# Side-chain requirements of an antibody interface with ferrous iron transport protein A

Target, ferrous iron transport protein A from a Bacillota bacterium: MLPLLKKPAGSVAVIAEIATCDRTVIRKMSSLGIVPGVSVTVLRHSPAVLLQSGHTKIALDRNLAGLVYVK

Starting antibody Fv: VH: QVQLVQSGAEVKKPGASVKVSCRASGYEVEFRPVSWVRQAPGQGLEWMGWINGIERKADYSQKLQGRVTMTTDTSTNTVYMELRTLQSDDTAVYYCARQLGFQSDNTESGTLDVWGQGTTVTVSS VL: DVVMTQSPLSLPVTLGQPASISCRSSQSLLDDDGNTYLNWFQQGPGQSPRRLIYKVSNRASGVPDRFSGSGSGTDFTLKISRVEAEDVGVYYCMQLLDSPYTFGGGTKVEIK

The predicted pose of the binder on its target:
């Protein structure tokens, strides 16, 4: 597993972990569809991390994107 | 292999502060929570709080609020715990431990999976 | 704060015999995600604690299958089916549902 932030733009990855102890953040990420087992495409890293899951685009600031580990 | 190596033993007087370091190897400490746990002589374990560098966030035990500060230094891959206004009942072994996230396809989610060797802090007048 | 109560405080056992450690929480440890956040740790003499059981009944990597955990809600049990010499130490339950996270008082297992 490695951090999502280390995946280059254009990469496809499968979410493996949300690395936080804050349950509020876990619930927020889940509401965005960012949970283990979900496949995402990294569209860009700047100005925010933009992910695509299916037909949905999801923008995360670096602090939230940094919680995501992928396989 | 993942390791946490802590700074050496400290002897302090009441009213002083102590800052214990916890240097990680085998992973980037910024991207995972670290908990601190202490153990007074002959006593059980007490959770002090956690820090997660990438979140820029810490959560401290209410008992220690106002006296404890946890920080990360990404350049040295190190977490620090500072405890201020020391009293004799702060005498303990202080451990850092890596905490896995609560939401993971890893079967060990939420656990304290790697522990430092401990740092003895003695507060005596 | 969630109070965690362990019994017994001291547990002398004969090698090869079973051991059972009880842990009770002052409130349910069941989260709305369906998980129960009760872990067990083992601390050998002069050693750091090590992970043993997570989420009630799941053995951590490298933990022998003679260790098992069970329970629900507020009542939990750690069992060692056949105690070996290396099992001596203090066992702690820990709740990770509500901050501050809290440990039980510990159960010292020793060979008699």
């Amino acid at each position: 597993m490695l951090p999502l932030l280390k995946k280059p733009a254009g990469s496809v990855a499968v979410i493996a972990e949300i690395a936080t102890c804050d349950r509020t953040v876990i619930r927020k990420m889940s509401s965005l569809g960012i949970v283990p087992g979900v496949s995402v495409t990294v569209l860009r890293h700047s100005p925010a991390v933009l992910l695509q899951s299916g037909h949905t685009k999801i923008a995360l600031d670096r602090n939230l994107a940094g919680l995501v580990y992928v396989k | 292999q993942v390791q946490l190596v802590q700074s050496g033993a400290e002897v302090k007087k009441p009213g002083a502060s102590v800052k214990v370091s916890c240097r990680a190897s085998g992973y980037e400490v910024e991207f995972r929570p670290v908990s601190w746990v202490r153990q007074a002589p002959g006593q059980g374990l007490e959770w002090m709080g956690w820090i997660n560098g990438i979140e820029r966030k810490a959560d401290y035990s209410q008992k220690l609020q106002g006296r404890v500060t946890m920080t990360t230094d990404t350049s040295t891959n190190t977490v620090y715990m500072e405890l201020r206004t020391l009293q004799s009942d702060d005498t303990a072994v202080y451990y850092c431990a890596r905490q896995l996230g609560f939401q993971s396809d890893n079967t060990e989610s939420g656990t304290l999976d790697v522990w430092g060797q401990g740092t003895t802090v003695t507060v005596s007048s | 704060d969630v109070v965690m109560t362990q019994s017994p405080l001291s547990l002398p056992v004969t090698l090869g015999q079973p051991a059972s450690i009880s842990c009770r929480s002052s409130q349910s440890l069941l989260d709305d995600d369906g998980n129960t956040y009760l872990n067990w740790f083992q601390q050998g003499p002069g050693q750091s604690p090590r992970r043993l059981i997570y989420k009630v009944s799941n053995r951590a990597s490298g933990v022998p299958d003679r260790f098992s955990g069970s329970g629900s809600g507020t009542d939990f049990t750690l069992k060692i089916s056949r105690v070996e010499a290396e099992d001596v130490g203090v066992y702690y339950c820990m709740q990770l549902l509500d901050s501050p996270y809290t440990f039980g008082g510990g159960t010292k297992v020793e060979i008699k």

The site centred on a target strand, Val14 to Ile18, and the following loop, Ala19 to Asp22. Around them lay the helical residues Arg23 and Ile26, along with Pro36, Leu67, Tyr69 and Lys71. The antibody's heavy chain covered most of this surface, while its light chain approached Arg23.

All structures and outcomes below came from computational prediction, and none was tested experimentally. Each variant was built on the current lead and compared with it. Numbering is sequential along each chain, and antibody residues are labelled heavy or light.

## The third loops of the heavy and light chains

Heavy F102M gave a predicted gain and became the current lead. The phenylalanine had rested against target Cys21, Arg23 and Ile26, whereas methionine kept only the Arg23 contact. A flexible chain may have fitted more easily than a rigid ring, but the contacts alone did not explain the gain.

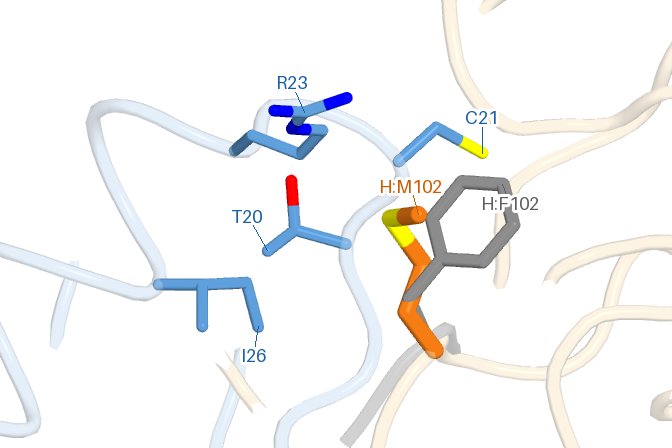
Heavy F102M beside target Thr20, Cys21, Arg23 and Ile26, with the old side chain gray, the new one orange and the target blue. The close-ups each come from a single predicted structure, whose polar contacts are dashed; a bond that most other predictions lack is treated as absent in the text.

Heavy Q103V and heavy D105I together ranked better, and both were carried forward. Their backbone hydrogen bonds to target Ile18 and Ala16, respectively, survived. Heavy Val103 added nonpolar contacts with target Ile18, Ile26 and Pro36, while heavy Ile105 exchanged a salt bridge to target Lys71 for contacts with Ala16 and Pro36. Heavy Met102 also gained a backbone hydrogen bond to target Thr20. Branched hydrophobic residues favour an extended backbone and plausibly suited this nonpolar patch, although neither mutation could be credited alone.

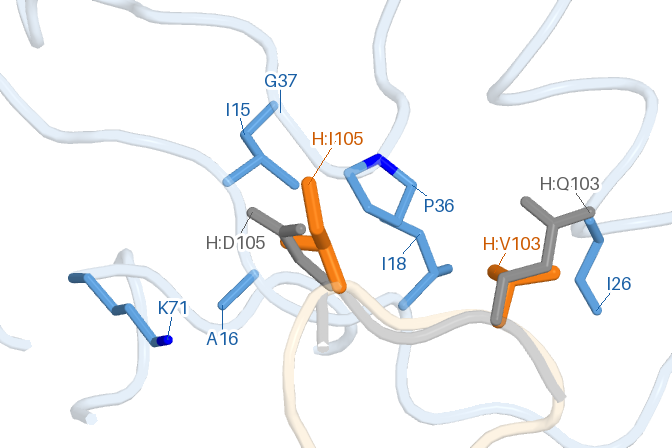
Heavy Q103V and D105I with target Ala16, Ile18, Ile26, Pro36 and Lys71.

Light S99Q ranked worse and was dropped. Neither serine nor glutamine touched the target consistently. Heavy Val103 lost contact with target Ile26 and heavy Ser104 gained a hydrogen bond to the target Ala16 backbone, so the effect was probably indirect.

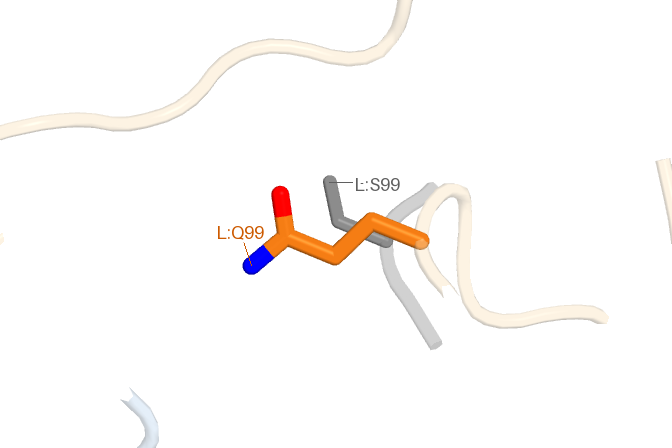
Light S99Q, with no target residue near enough to be drawn.

## Around the target's Ala19–Asp22 loop

Heavy N52K, in CDR-H2, produced a large predicted loss. Asparagine had hydrogen-bonded to the backbone of target Ala19; lysine instead formed a salt bridge with target Asp22. The bond from heavy Glu55 to target Thr20 and the contact of heavy Pro33 with target Cys21 disappeared. The new charge pair apparently could not replace the close fit of a short polar residue.

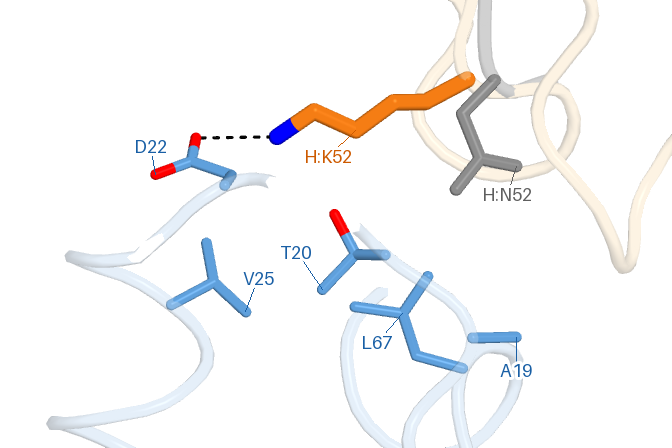
Heavy N52K near target Ala19, Thr20 and Asp22.

Combining heavy Q99P with light Y101R also ranked far worse. Heavy Gln99 had lain against target Cys21, which proline only grazed. Light Arg101 hydrogen-bonded to the backbone of that cysteine, where tyrosine had made marginal contact, but heavy Pro33 lost its hold on it. Either a constrained heavy loop or a poorly accommodated charge could have been responsible.

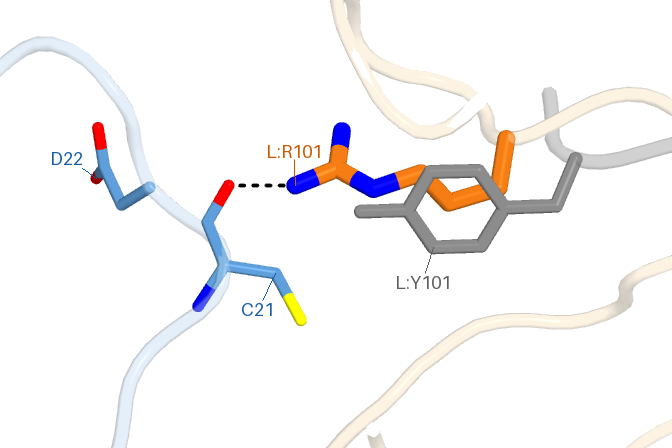
Light Y101R next to target Cys21 and Asp22.

## The flank near target Lys6 and Tyr69

A large predicted loss followed heavy E28R, in CDR-H1. Glutamate had formed a salt bridge with target Lys6, and with arginine the complex could not be placed reliably. Repulsion between positive charges was a reasonable explanation, though there was no trustworthy structure to confirm it.

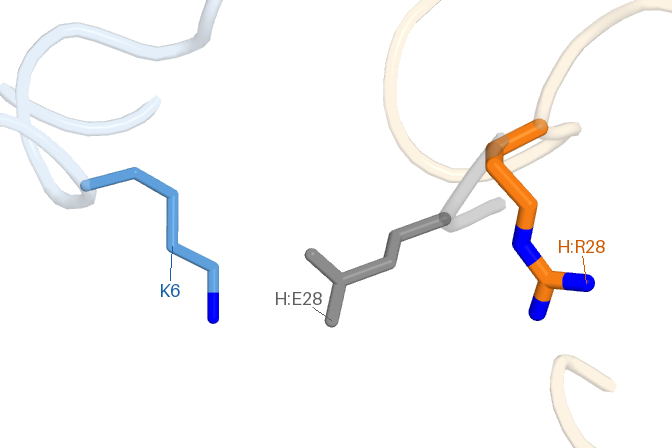
Heavy E28R and target Lys6.

Heavy F31G ranked far below the current lead. The phenylalanine had covered target Pro3, Leu5, Gly66 and Tyr69, whereas glycine merely brushed Ala19 and Tyr69. The salt bridge from heavy Glu28 to target Lys6 was also lost. Removing the ring probably both uncovered a nonpolar surface and loosened CDR-H1.

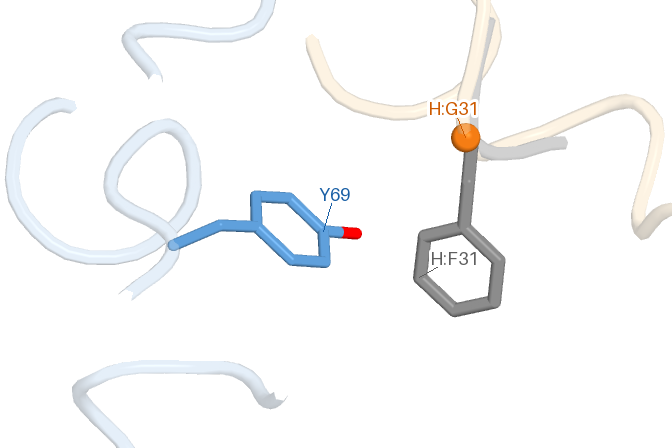
Heavy F31G near target Tyr69, with the old binder laid onto the new pose.

For heavy I54R, the predicted loss was again large. Isoleucine had sat against target Arg62, Asn63 and Gly66. Arginine lay instead along target Ala19 and Tyr69 and formed a salt bridge with Glu17, while heavy Phe31 and Glu28 lost contacts on this flank. The long, charged side chain seemed to rearrange the interface at a cost that its salt bridge did not repay.

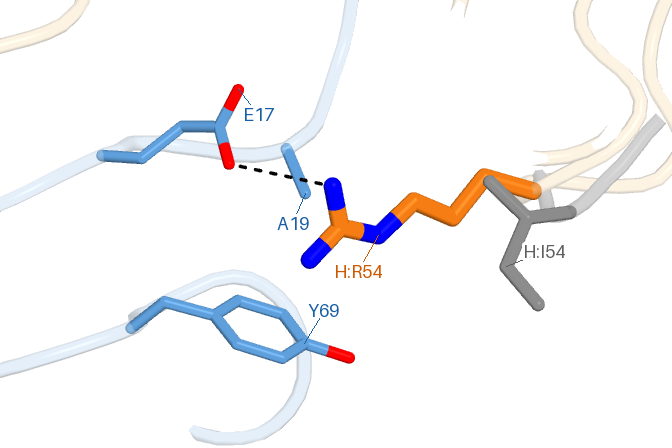
Heavy I54R with target Glu17, Ala19 and Tyr69, the old binder being superimposed on the new pose.

## Along the target strand and adjoining loop

Heavy G101F ranked better and became the current lead. Glycine had offered a backbone hydrogen bond to target Glu17; phenylalanine instead spread across target Glu17, Ala19, Thr20 and Cys21. Heavy Ile54 gained contacts with target Ala19 and Tyr69, while heavy Glu28 lost target Lys6 and heavy Phe31 lost target Pro3 and Leu5. Covering the centre of the site apparently outweighed these peripheral losses.

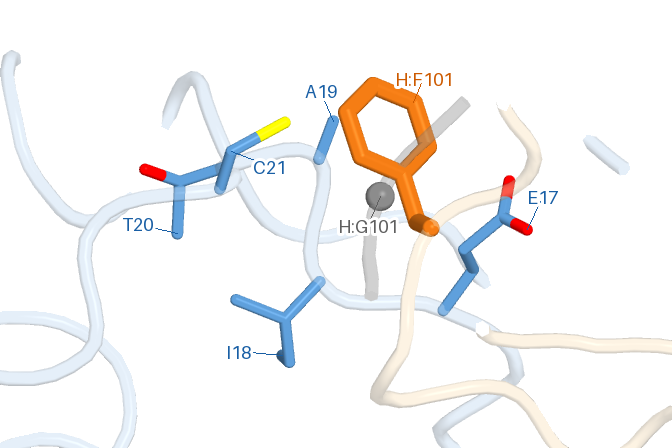
Heavy G101F alongside target Glu17 to Cys21.

Heavy S104Y with light D31E brought a large predicted loss. Serine had hydrogen-bonded to target Glu17, whereas tyrosine lay against Glu17 and Met1 without that bond. Light Glu31 retained the aspartate's salt bridge to target Arg23 and added another to Arg27. The bulky tyrosine was a plausible cause, but the paired mutations left this unresolved.

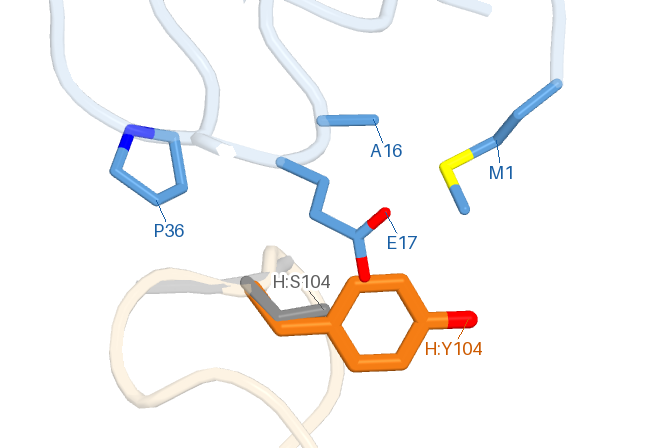
Heavy S104Y among target Met1, Ala16, Glu17 and Pro36.

Heavy F101Y with light D98N left the ranking essentially unchanged, and the current lead was kept. Tyrosine touched the same target residues as phenylalanine. On the light chain, asparagine replaced a salt bridge to target Arg23 with a hydrogen bond. Both conservative mutations appeared tolerable, unless their effects cancelled.

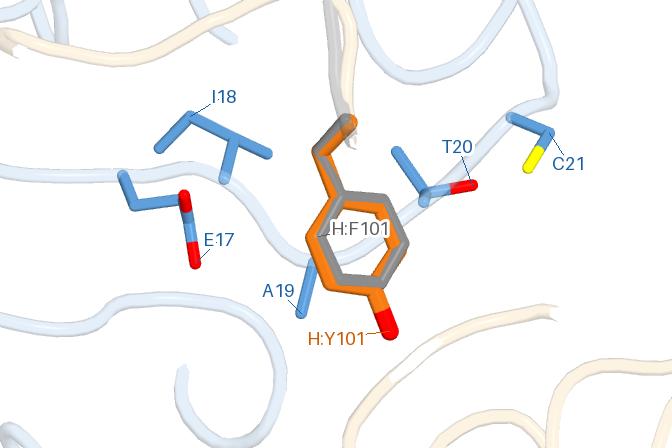
Heavy F101Y beside the target segment from Glu17 to Cys21.

With heavy F101H, the design ranked worse. Histidine kept the contacts with target Glu17 and Ala19 but lost those with Thr20 and Cys21. Its smaller, more polar ring probably covered the loop less well.

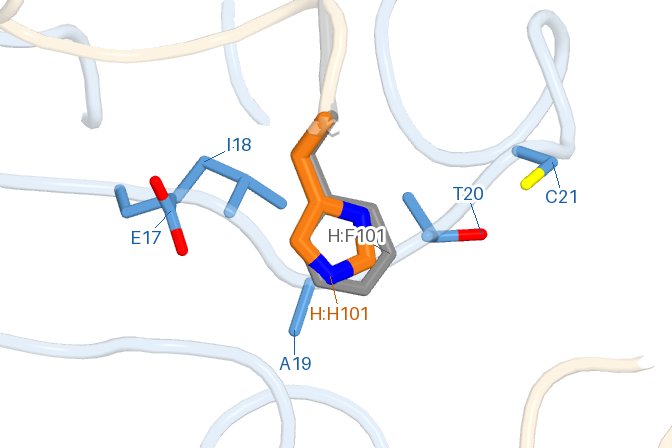
Heavy F101H with target Glu17, Ile18, Ala19, Thr20 and Cys21.

Heavy S104N caused a large predicted loss. Asparagine still hydrogen-bonded to target Glu17, but lacked serine's close packing against it. Together with the tyrosine variant, this suggested little tolerance for larger side chains, although the modest contact change did not account for the size of the loss.

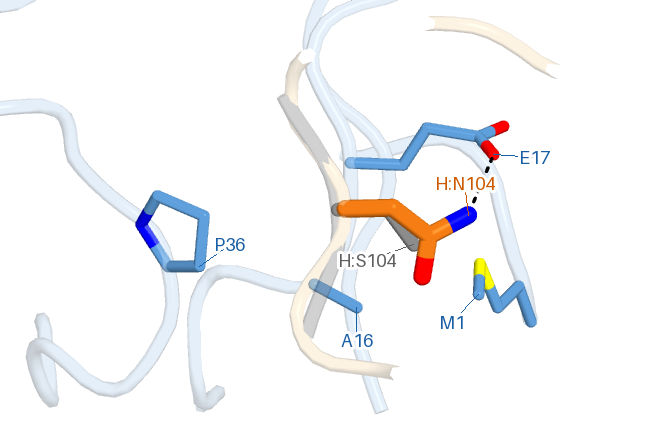
Heavy S104N near target Met1, Ala16, Glu17 and Pro36.

Heavy I105Q ranked below the current lead. Glutamine preserved the backbone hydrogen bond to target Ala16, touched Pro36, and hydrogen-bonded to Lys71, against which isoleucine had simply rested. The added polar bond may have been worth less than a branched hydrophobic side chain beside the strand.

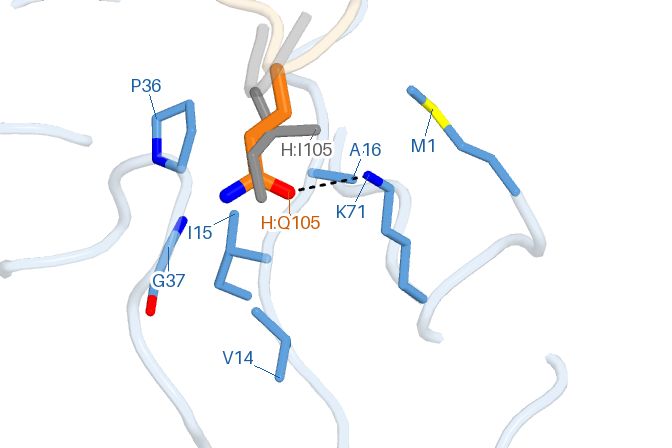
Heavy I105Q with target Val14, Ile15, Ala16, Pro36 and Lys71.

The outcome of heavy S104P was a large predicted loss. Serine's hydrogen bond to target Glu17 could not be supplied by proline, and no reliable arrangement of the complex emerged. Proline may also have distorted the backbone between heavy Val103 and Ile105, which both paired with the target strand.

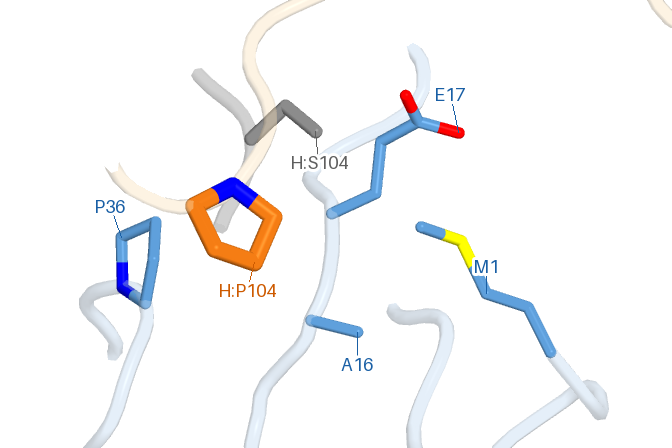
Heavy S104P near target Met1, Ala16, Glu17 and Pro36, with the variant laid onto the earlier design's pose.

Heavy N52Q ranked worse. Glutamine maintained asparagine's hydrogen bond to the target Ala19 backbone, but heavy Glu55 no longer lay against target Thr20. As with lysine, extra length seemed to disturb the neighbouring fit.

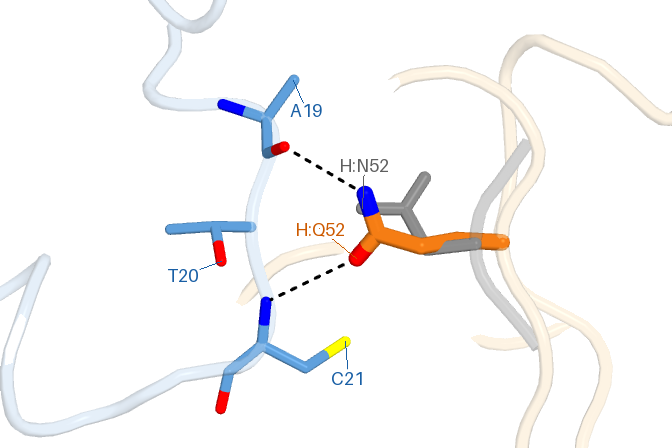
Heavy N52Q beside target Ala19, Thr20 and Cys21.

## The interface as a whole

The best design carried heavy G101F, F102M, Q103V and D105I, all in CDR-H3. It ranked far better than the starting antibody, and its interface was predicted with confidence.

Final design: VH: QVQLVQSGAEVKKPGASVKVSCRASGYEVEFRPVSWVRQAPGQGLEWMGWINGIERKADYSQKLQGRVTMTTDTSTNTVYMELRTLQSDDTAVYYCARQLFMVSINTESGTLDVWGQGTTVTVSS VL: DVVMTQSPLSLPVTLGQPASISCRSSQSLLDDDGNTYLNWFQQGPGQSPRRLIYKVSNRASGVPDRFSGSGSGTDFTLKISRVEAEDVGVYYCMQLLDSPYTFGGGTKVEIK

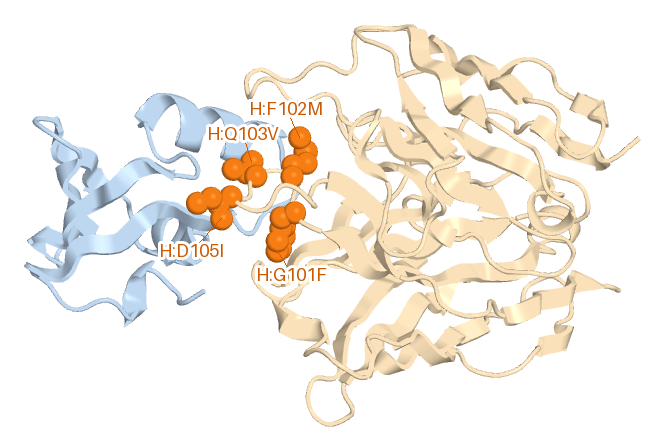
The final complex, with the target pale blue, the binder pale orange and the side chains that differ from the start as orange spheres.

The predictions favoured a CDR-H3 that paired its backbone with target Ala16 and Ile18, using branched hydrophobic residues at heavy 103 and 105 and a small serine between them to engage target Glu17. They preferred phenylalanine, or possibly tyrosine, at heavy 101 over the Ala19–Cys21 loop, methionine over phenylalanine at heavy 102, and the short asparagine at heavy 52.

Around this core, the favoured design kept heavy Ile54 against target Ala19 and Tyr69, and heavy Glu55 bonded to target Thr20. It also matched the target's charges: heavy Arg32 with Glu17, heavy Lys57 with Asp22, and light Asp31 and Asp98 with Arg23.

The predictions argued against enlarging heavy 52 or 104, placing proline at heavy 104, reducing heavy Phe31 to glycine, and introducing arginine at heavy 28 or 54. On this target, they generally favoured close fit and nonpolar coverage over an added salt bridge or hydrogen bond from a longer side chain.